The target was the quinol monooxygenase YgiN from Fodinibius.

Target sequence: MKNSDLVIMTTAEAKPGKQKTVQQALRDVAKAARSQSGCIEYNVFRSAENPAVTVNFERWGSKEERDTFLASEDVKKFASAVSDGFVESPQPVSYEILEEA

Starting minibinder sequence: SLIELVEKILGDYDKIKEKFPGIKSEEVVEQISAMLKYYLDYSKKSVSKWTDKEIKDLVDDTVWNLEEKNVPYDKEAVAEVVQYVYDKLVENE

Computed backbone of the complex, before any changes:
Amino acid sequence: MKNSDLVIMTTAEAKPGKQKTVQQALRDVAKAARSQSGCIEYNVFRSAENPAVTVNFERWGSKEERDTFLASEDVKKFASAVSDGFVESPQPVSYEILEEA
Amino acid sequence: SLIELVEKILGDYDKIKEKFPGIKSEEVVEQISAMLKYYLDYSKKSVSKWTDKEIKDLVDDTVWNLEEKNVPYDKEAVAEVVQYVYDKLVENE
């Protein structure tokens, strides 16, 4: 677990009627990510209070490795499967670990 | 408010279970309540203008949430409770 790891968190909200479509697609793309070079962790969490809301937690060895995954056919399949099913386009946000490594 | 009415109606589990015997647990009722409240917060229009498709979508989202939590449910009973609460919301809008 290194401070140089790329940490990304992305909050998403499924439109009414789209929870199954979006959340199945999120599960599938997370599984695809975990088999990619440089993917250390990729988890999808659903809000206990509002099940329409999810958070992706990603950890990568480098930005380049994540960029390679983002250009992959698995991500294109994900984008097609979710279509316009999110309330707003999810925005990935970079994070740094506060604790010493 | 309509959110408070949802909470009042669905907060009486004994009455809901008596009226809708297909409701198997409080957790089913809790998920119905969560989705009704989400749809009320999301919607920009009067609840009386919700379409049949939107009500079906609410039931489908609720069922998906129950399935992902492995909570037993009867979909027809879920739809009956949703319709019952919806009708009350329309009356009190």

All structures and binding outcomes here were computed, and none was measured in an experiment.

## Design 1

Mutating binder methionine 35 to asparagine and asparagine 65 to glutamine made predicted binding far weaker than in the starting design. Met35, in helix 3, and Asn65, in helix 4, had both rested against target Pro51, and Asn65 had also hydrogen-bonded to target Gln19. The mutant could not be placed reliably on the target, and neither mutation could be singled out. The starting design remained the running best.

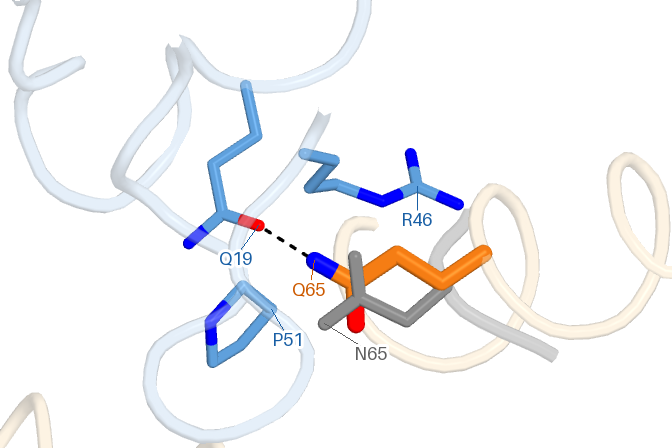
Binder asparagine 65 (gray) to glutamine (orange), with target Gln19, Arg46 and Pro51 in blue. These views use one predicted model apiece and draw its polar contacts as dashes; some don't hold up in repeat predictions, and the text doesn't count them.

## Design 2

With binder tryptophan 64 changed to phenylalanine and asparagine 65 to valine, computed binding went down. Phe64, in helix 4, still lay against target Gln19, Lys20, Gln23 and Gln24, but it lacked the indole nitrogen and lost the hydrogen bond to Gln23. Val65 gave up the bond to target Gln19 and only grazed target Arg46 and Pro51, while binder Glu68 lost contact with Arg46. The missing hydrogen bonds plausibly explained the decline, and the pair was dropped.

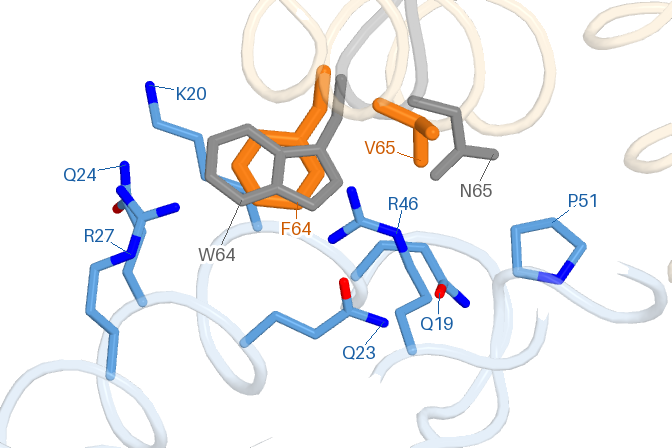
Binder tryptophan 64 to phenylalanine and asparagine 65 to valine, with target Gln19, Lys20, Gln23, Gln24 and Pro51.

## Design 3

Binder tryptophan 64 to threonine, on its own, was far inferior by the score and was discarded. The indole had spanned the target helix from Gln19 to Gln24, and without it no dependable binding arrangement emerged. A small, branched threonine probably could not cover that surface.

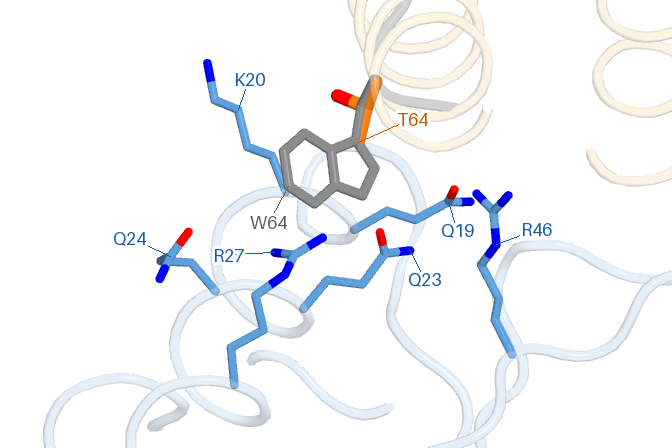
Binder tryptophan 64 to threonine, beside target Gln19, Lys20, Gln23 and Gln24.

## Design 4

Changing binder aspartate 57 to lysine and asparagine 65 to glutamate sent computed binding sharply down. In the running best, these helix 4 residues met separate target sites: Asp57 touched Gly17, and Asn65 engaged Gln19 and Pro51. The mutations reversed one charge and replaced an amide with a carboxylate that cannot donate a hydrogen bond. The modeled complex was too uncertain to show which mattered, and neither was kept.

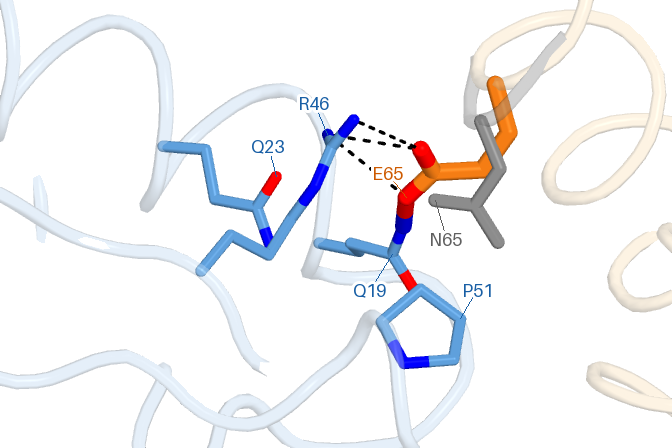
Binder asparagine 65 to glutamate, with target Gln19, Gln23, Arg46 and Pro51.

## Design 5

Binder aspartate 61 to serine was expected to hurt greatly and was set aside. Asp61, in helix 4, had hydrogen-bonded to the backbone of target Gly17 and sat against Gly17 and Gln19. A carboxylate is well suited to accepting bonds from a loop's exposed backbone amides. Serine, shorter and neutral, presumably could not substitute, although its contacts could not be read from the uncertain model.

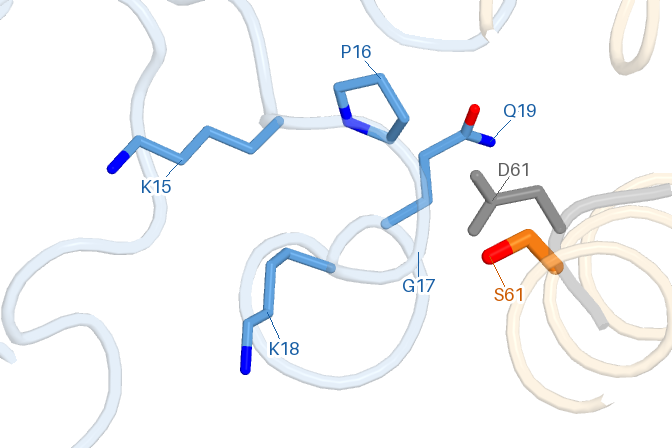
Binder aspartate 61 to serine, beside target Lys15 through Gln19.

## Design 6

After binder tryptophan 64 was mutated to threonine and glutamate 68 to glutamine, predicted binding was much weaker, with no trustworthy placement on the target. Glu68, in helix 4, had formed a salt bridge with target Arg27, which neutral glutamine cannot make. Thr64 alone had already caused a large drop, however, so this design said little about position 68. The running best was unchanged.

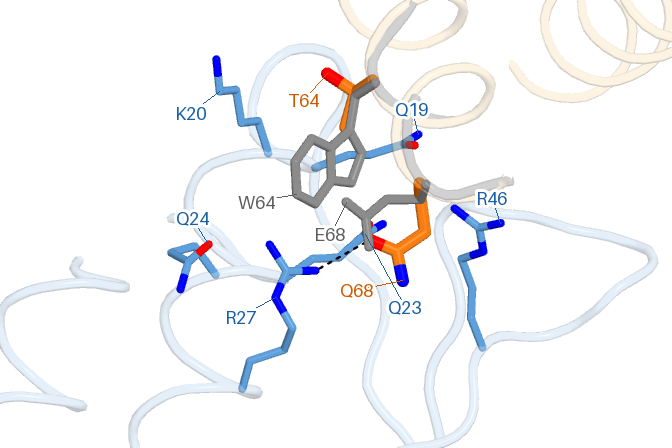
Binder tryptophan 64 to threonine and glutamate 68 to glutamine, with target Gln19, Gln23, Arg27 and Arg46.

## Design 7

Binder methionine 35 to asparagine, this time alone, was superior by the score and became the running best. Asn35 exchanged methionine's contact with target Pro51 for a hydrogen bond to target Gln19, while binder Ala34 came against Pro51. The benefit probably came from adding a polar bond while keeping the proline covered.

Design 1 differed from this one only by its Gln65, so lengthening binder Asn65 by a single methylene accounted for the large predicted loss in that background.

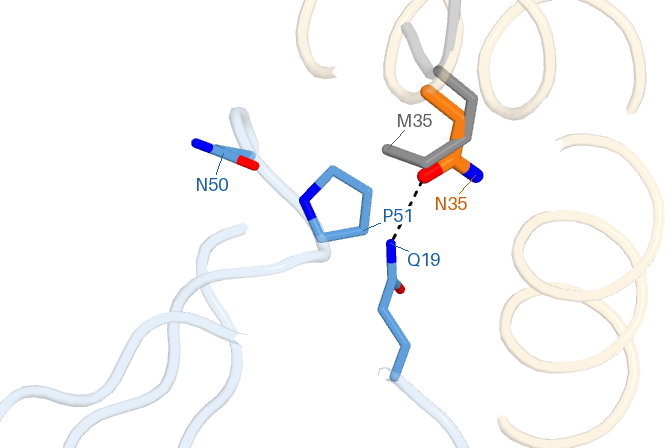
Binder methionine 35 to asparagine, with target Gln19, Asn50 and Pro51.

## Design 8

Binder aspartate 61 to glutamate, together with glutamate 68 to arginine, lowered computed binding steeply. In the running best, Asp61 bonded to the backbone of target Gly17 and Gln19, and Glu68 paired with target Arg27. The longer Glu61 may have fitted the loop poorly despite keeping its charge, and Arg68 may have repelled Arg27. No reliable complex was available to check either idea, and both mutations were dropped.

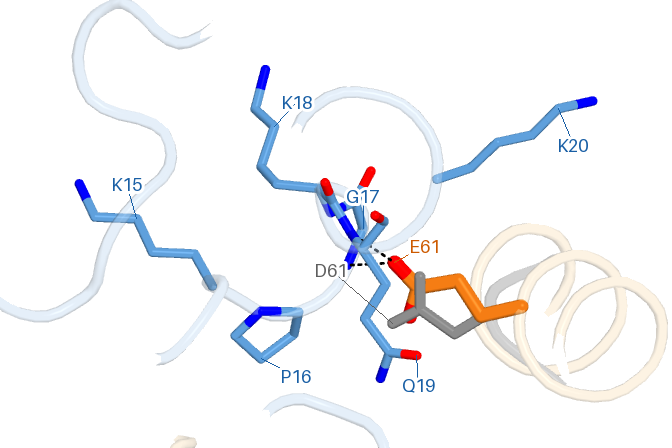
Binder aspartate 61 to glutamate, beside target Lys15 through Lys20.

## Design 9

Mutating binder serine 43 to phenylalanine made predicted binding stronger. Ser43, in a loop, had made no consistent contact with the target. Phe43 reached target Pro16, joining binder Tyr38, Tyr39 and Tyr42 around it. Aromatic faces pair well with proline rings, so fuller enclosure of Pro16 was the likely benefit. Phe43 was carried forward with Asn35.

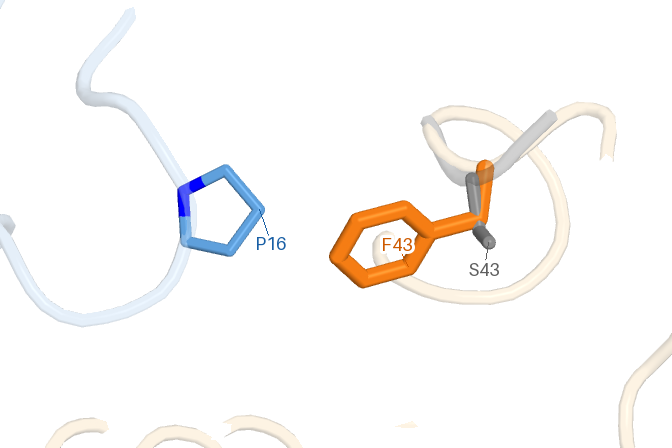
Binder serine 43 to phenylalanine, with target Pro16.

## Design 10

When binder glutamine 31 was changed to phenylalanine and lysine 69 to arginine, computed binding went up. In helix 3, Gln31 had only brushed target Pro51, whereas Phe31 settled against it, and binder Asn65 regained its own contact with that proline. In helix 4, Lys69 had skimmed target Arg46, and Arg69 put a like charge close to it. The added cover over Pro51 seemed the likelier source of the gain, though this design did not separate the mutations. Both entered the running best.

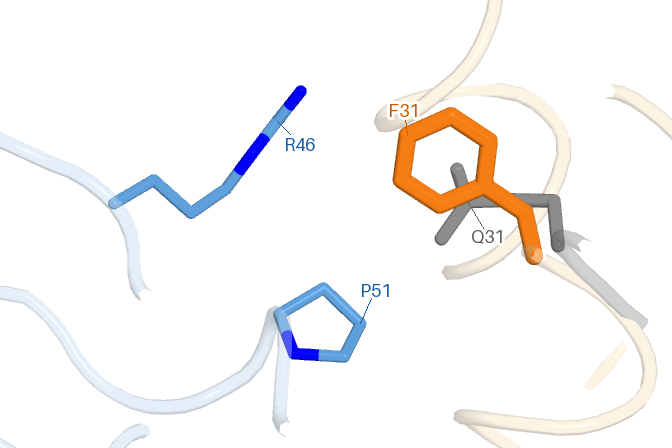
Binder glutamine 31 to phenylalanine, with target Arg46 and Pro51.

## Design 11

Binder phenylalanine 31 to tyrosine left predicted binding essentially unchanged. With its added hydroxyl, the ring no longer rested on target Pro51 and made only glancing contact with target Arg46. The contacts did not explain why this cost nothing, which cautioned against crediting that proline contact too heavily. Phe31 stayed.

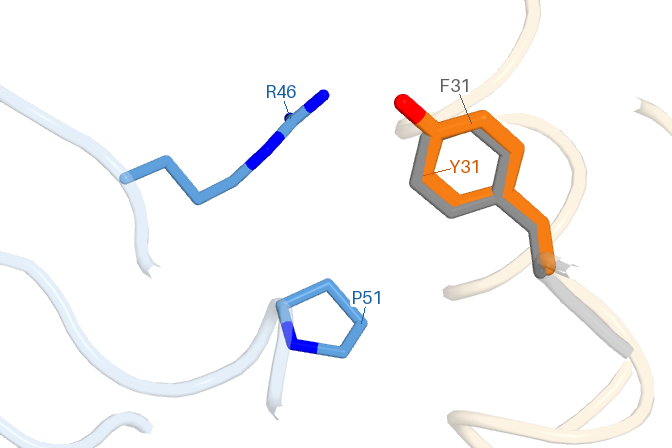
Binder phenylalanine 31 to tyrosine, with target Arg46 and Pro51.

## Design 12

Binder asparagine 35 to histidine was inferior by the score. His35 kept the hydrogen bond to target Gln19 and also touched target Pro51, while binder Asn65 lost its contact with that proline. Binder Glu68 gained a salt bridge to target Arg46, yet the added contacts brought no net benefit. The bulkier ring may have crowded Asn65, but the contacts offered no clear explanation. Asn35 was retained.

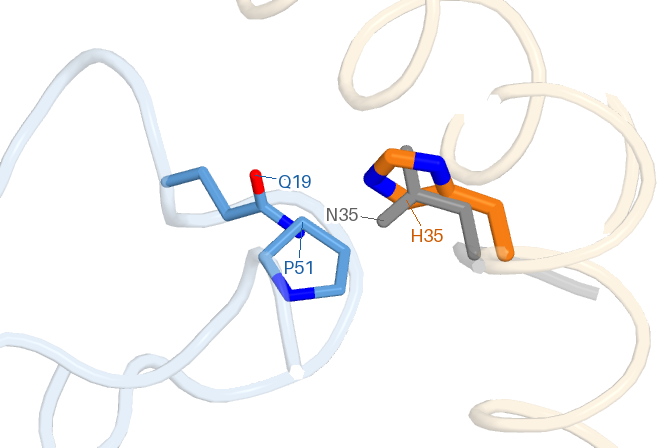
Binder asparagine 35 to histidine, with target Gln19 and Pro51.

## Design 13

Changing binder phenylalanine 43 to tyrosine and aspartate 61 to histidine was expected to hurt severely. Phe43 had covered target Pro16, and Asp61 had held the adjoining target backbone at Gly17 and Gln19. The mutant had no well-defined position on the target. Replacing the compact carboxylate with an imidazole was the likelier cause, given Design 5, but Tyr43 was not tested alone. Neither was adopted.

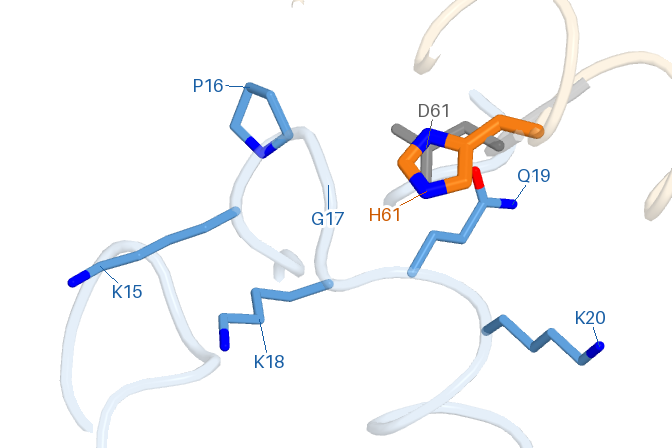
Binder aspartate 61 to histidine, beside target Lys15 through Lys20.

## Design 14

With binder aspartate 61 mutated to leucine and tryptophan 64 to aspartate, predicted binding was far weaker, and the pair was rejected. The model was too uncertain to assign new contacts. Leucine's side chain cannot hydrogen-bond to the target backbone at Gly17 and Gln19, and aspartate offers little of the surface that tryptophan had laid along the target helix. Either loss might have sufficed.

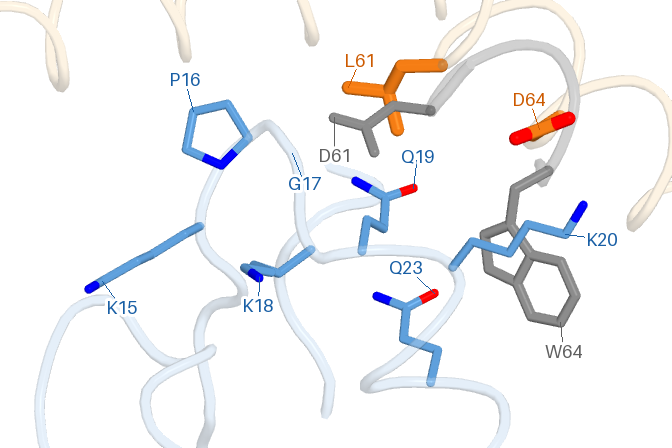
Binder aspartate 61 to leucine and tryptophan 64 to aspartate, with target Lys15 through Lys20 and Gln23.

## Design 15

After binder arginine 69 was changed to alanine, computed binding held about level. Ala69 removed the like charge near target Arg46 and scarcely reached that residue. Arginine therefore appeared to add little on balance, which pointed to binder Phe31 as the source of the gain in Design 10. The running best kept Arg69.

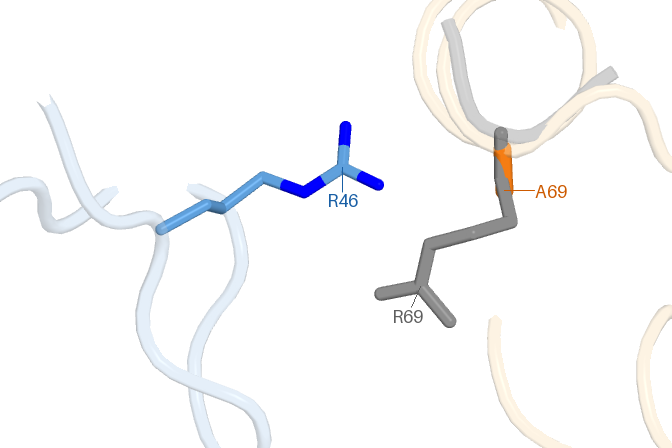
Binder arginine 69 to alanine, with target Arg46.

## Design 16

Binder tyrosine 38 to methionine, combined with glutamate 68 to glycine, was comparable to the running best by the score. In helix 3, Met38 lost tyrosine's hydrogen bonds to target Glu13 and the backbone of target Ala14. It still lay against target Glu13, Pro16, Asn50 and Ala52, and also reached target Lys15. Gly68 lost the salt bridge to target Arg27, while binder Tyr42 gained contact with target Lys15 and Val87. The new packing may have offset the lost polar bonds, or those bonds may have contributed little. Neither mutation was carried forward.

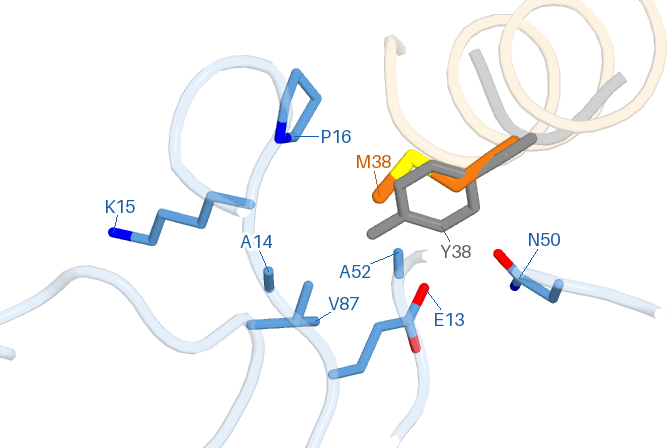
Binder tyrosine 38 to methionine, with target Glu13 through Pro16, Asn50, Ala52 and Val87.

## Final design

Design 10 was the overall best, with far stronger predicted binding than the start and a confidently modeled interface. It carried glutamine 31 to phenylalanine, methionine 35 to asparagine, serine 43 to phenylalanine and lysine 69 to arginine.

Final sequence: SLIELVEKILGDYDKIKEKFPGIKSEEVVEFISANLKYYLDYFKKSVSKWTDKEIKDLVDDTVWNLEERNVPYDKEAVAEVVQYVYDKLVENE

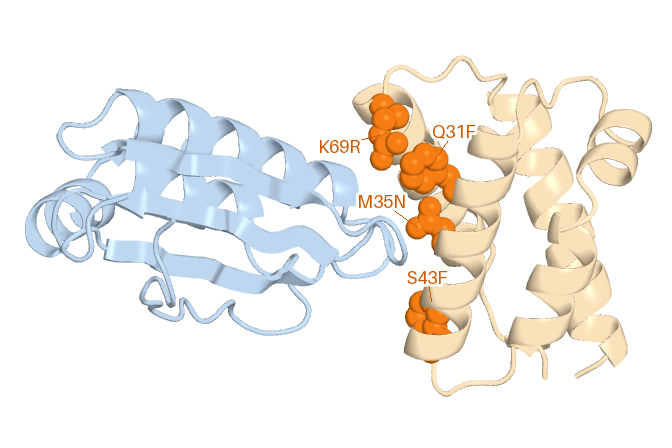
The whole final complex, with the target in pale blue, the binder in pale orange and side chains that differ from the start as orange spheres.

## What the predictions favored

The predictions favored a binder anchored by Asp61, Trp64 and Asn65 of helix 4. Position 61 called for a short carboxylate against the target backbone at Gly17 and Gln19. Position 64 called for a broad aromatic along the target helix, preferably one able to hydrogen-bond to Gln23. Compact amides at binder positions 35 and 65 suited target Gln19.

Around this center, aromatic cover of the target's prolines was favored, with binder Phe43 joining Tyr38, Tyr39 and Tyr42 at Pro16. Near target Pro51, binder position 31 did about equally well with phenylalanine or tyrosine. Binder position 69 accepted alanine, and Met38 and Gly68 were tolerated as a pair.

The clearest binder mutations to avoid were serine at 61, threonine at 64, glutamine at 65 and, less severely, histidine at 35. Every design that altered position 61, 64 or 65 had weaker predicted binding, although most of those designs carried a second mutation.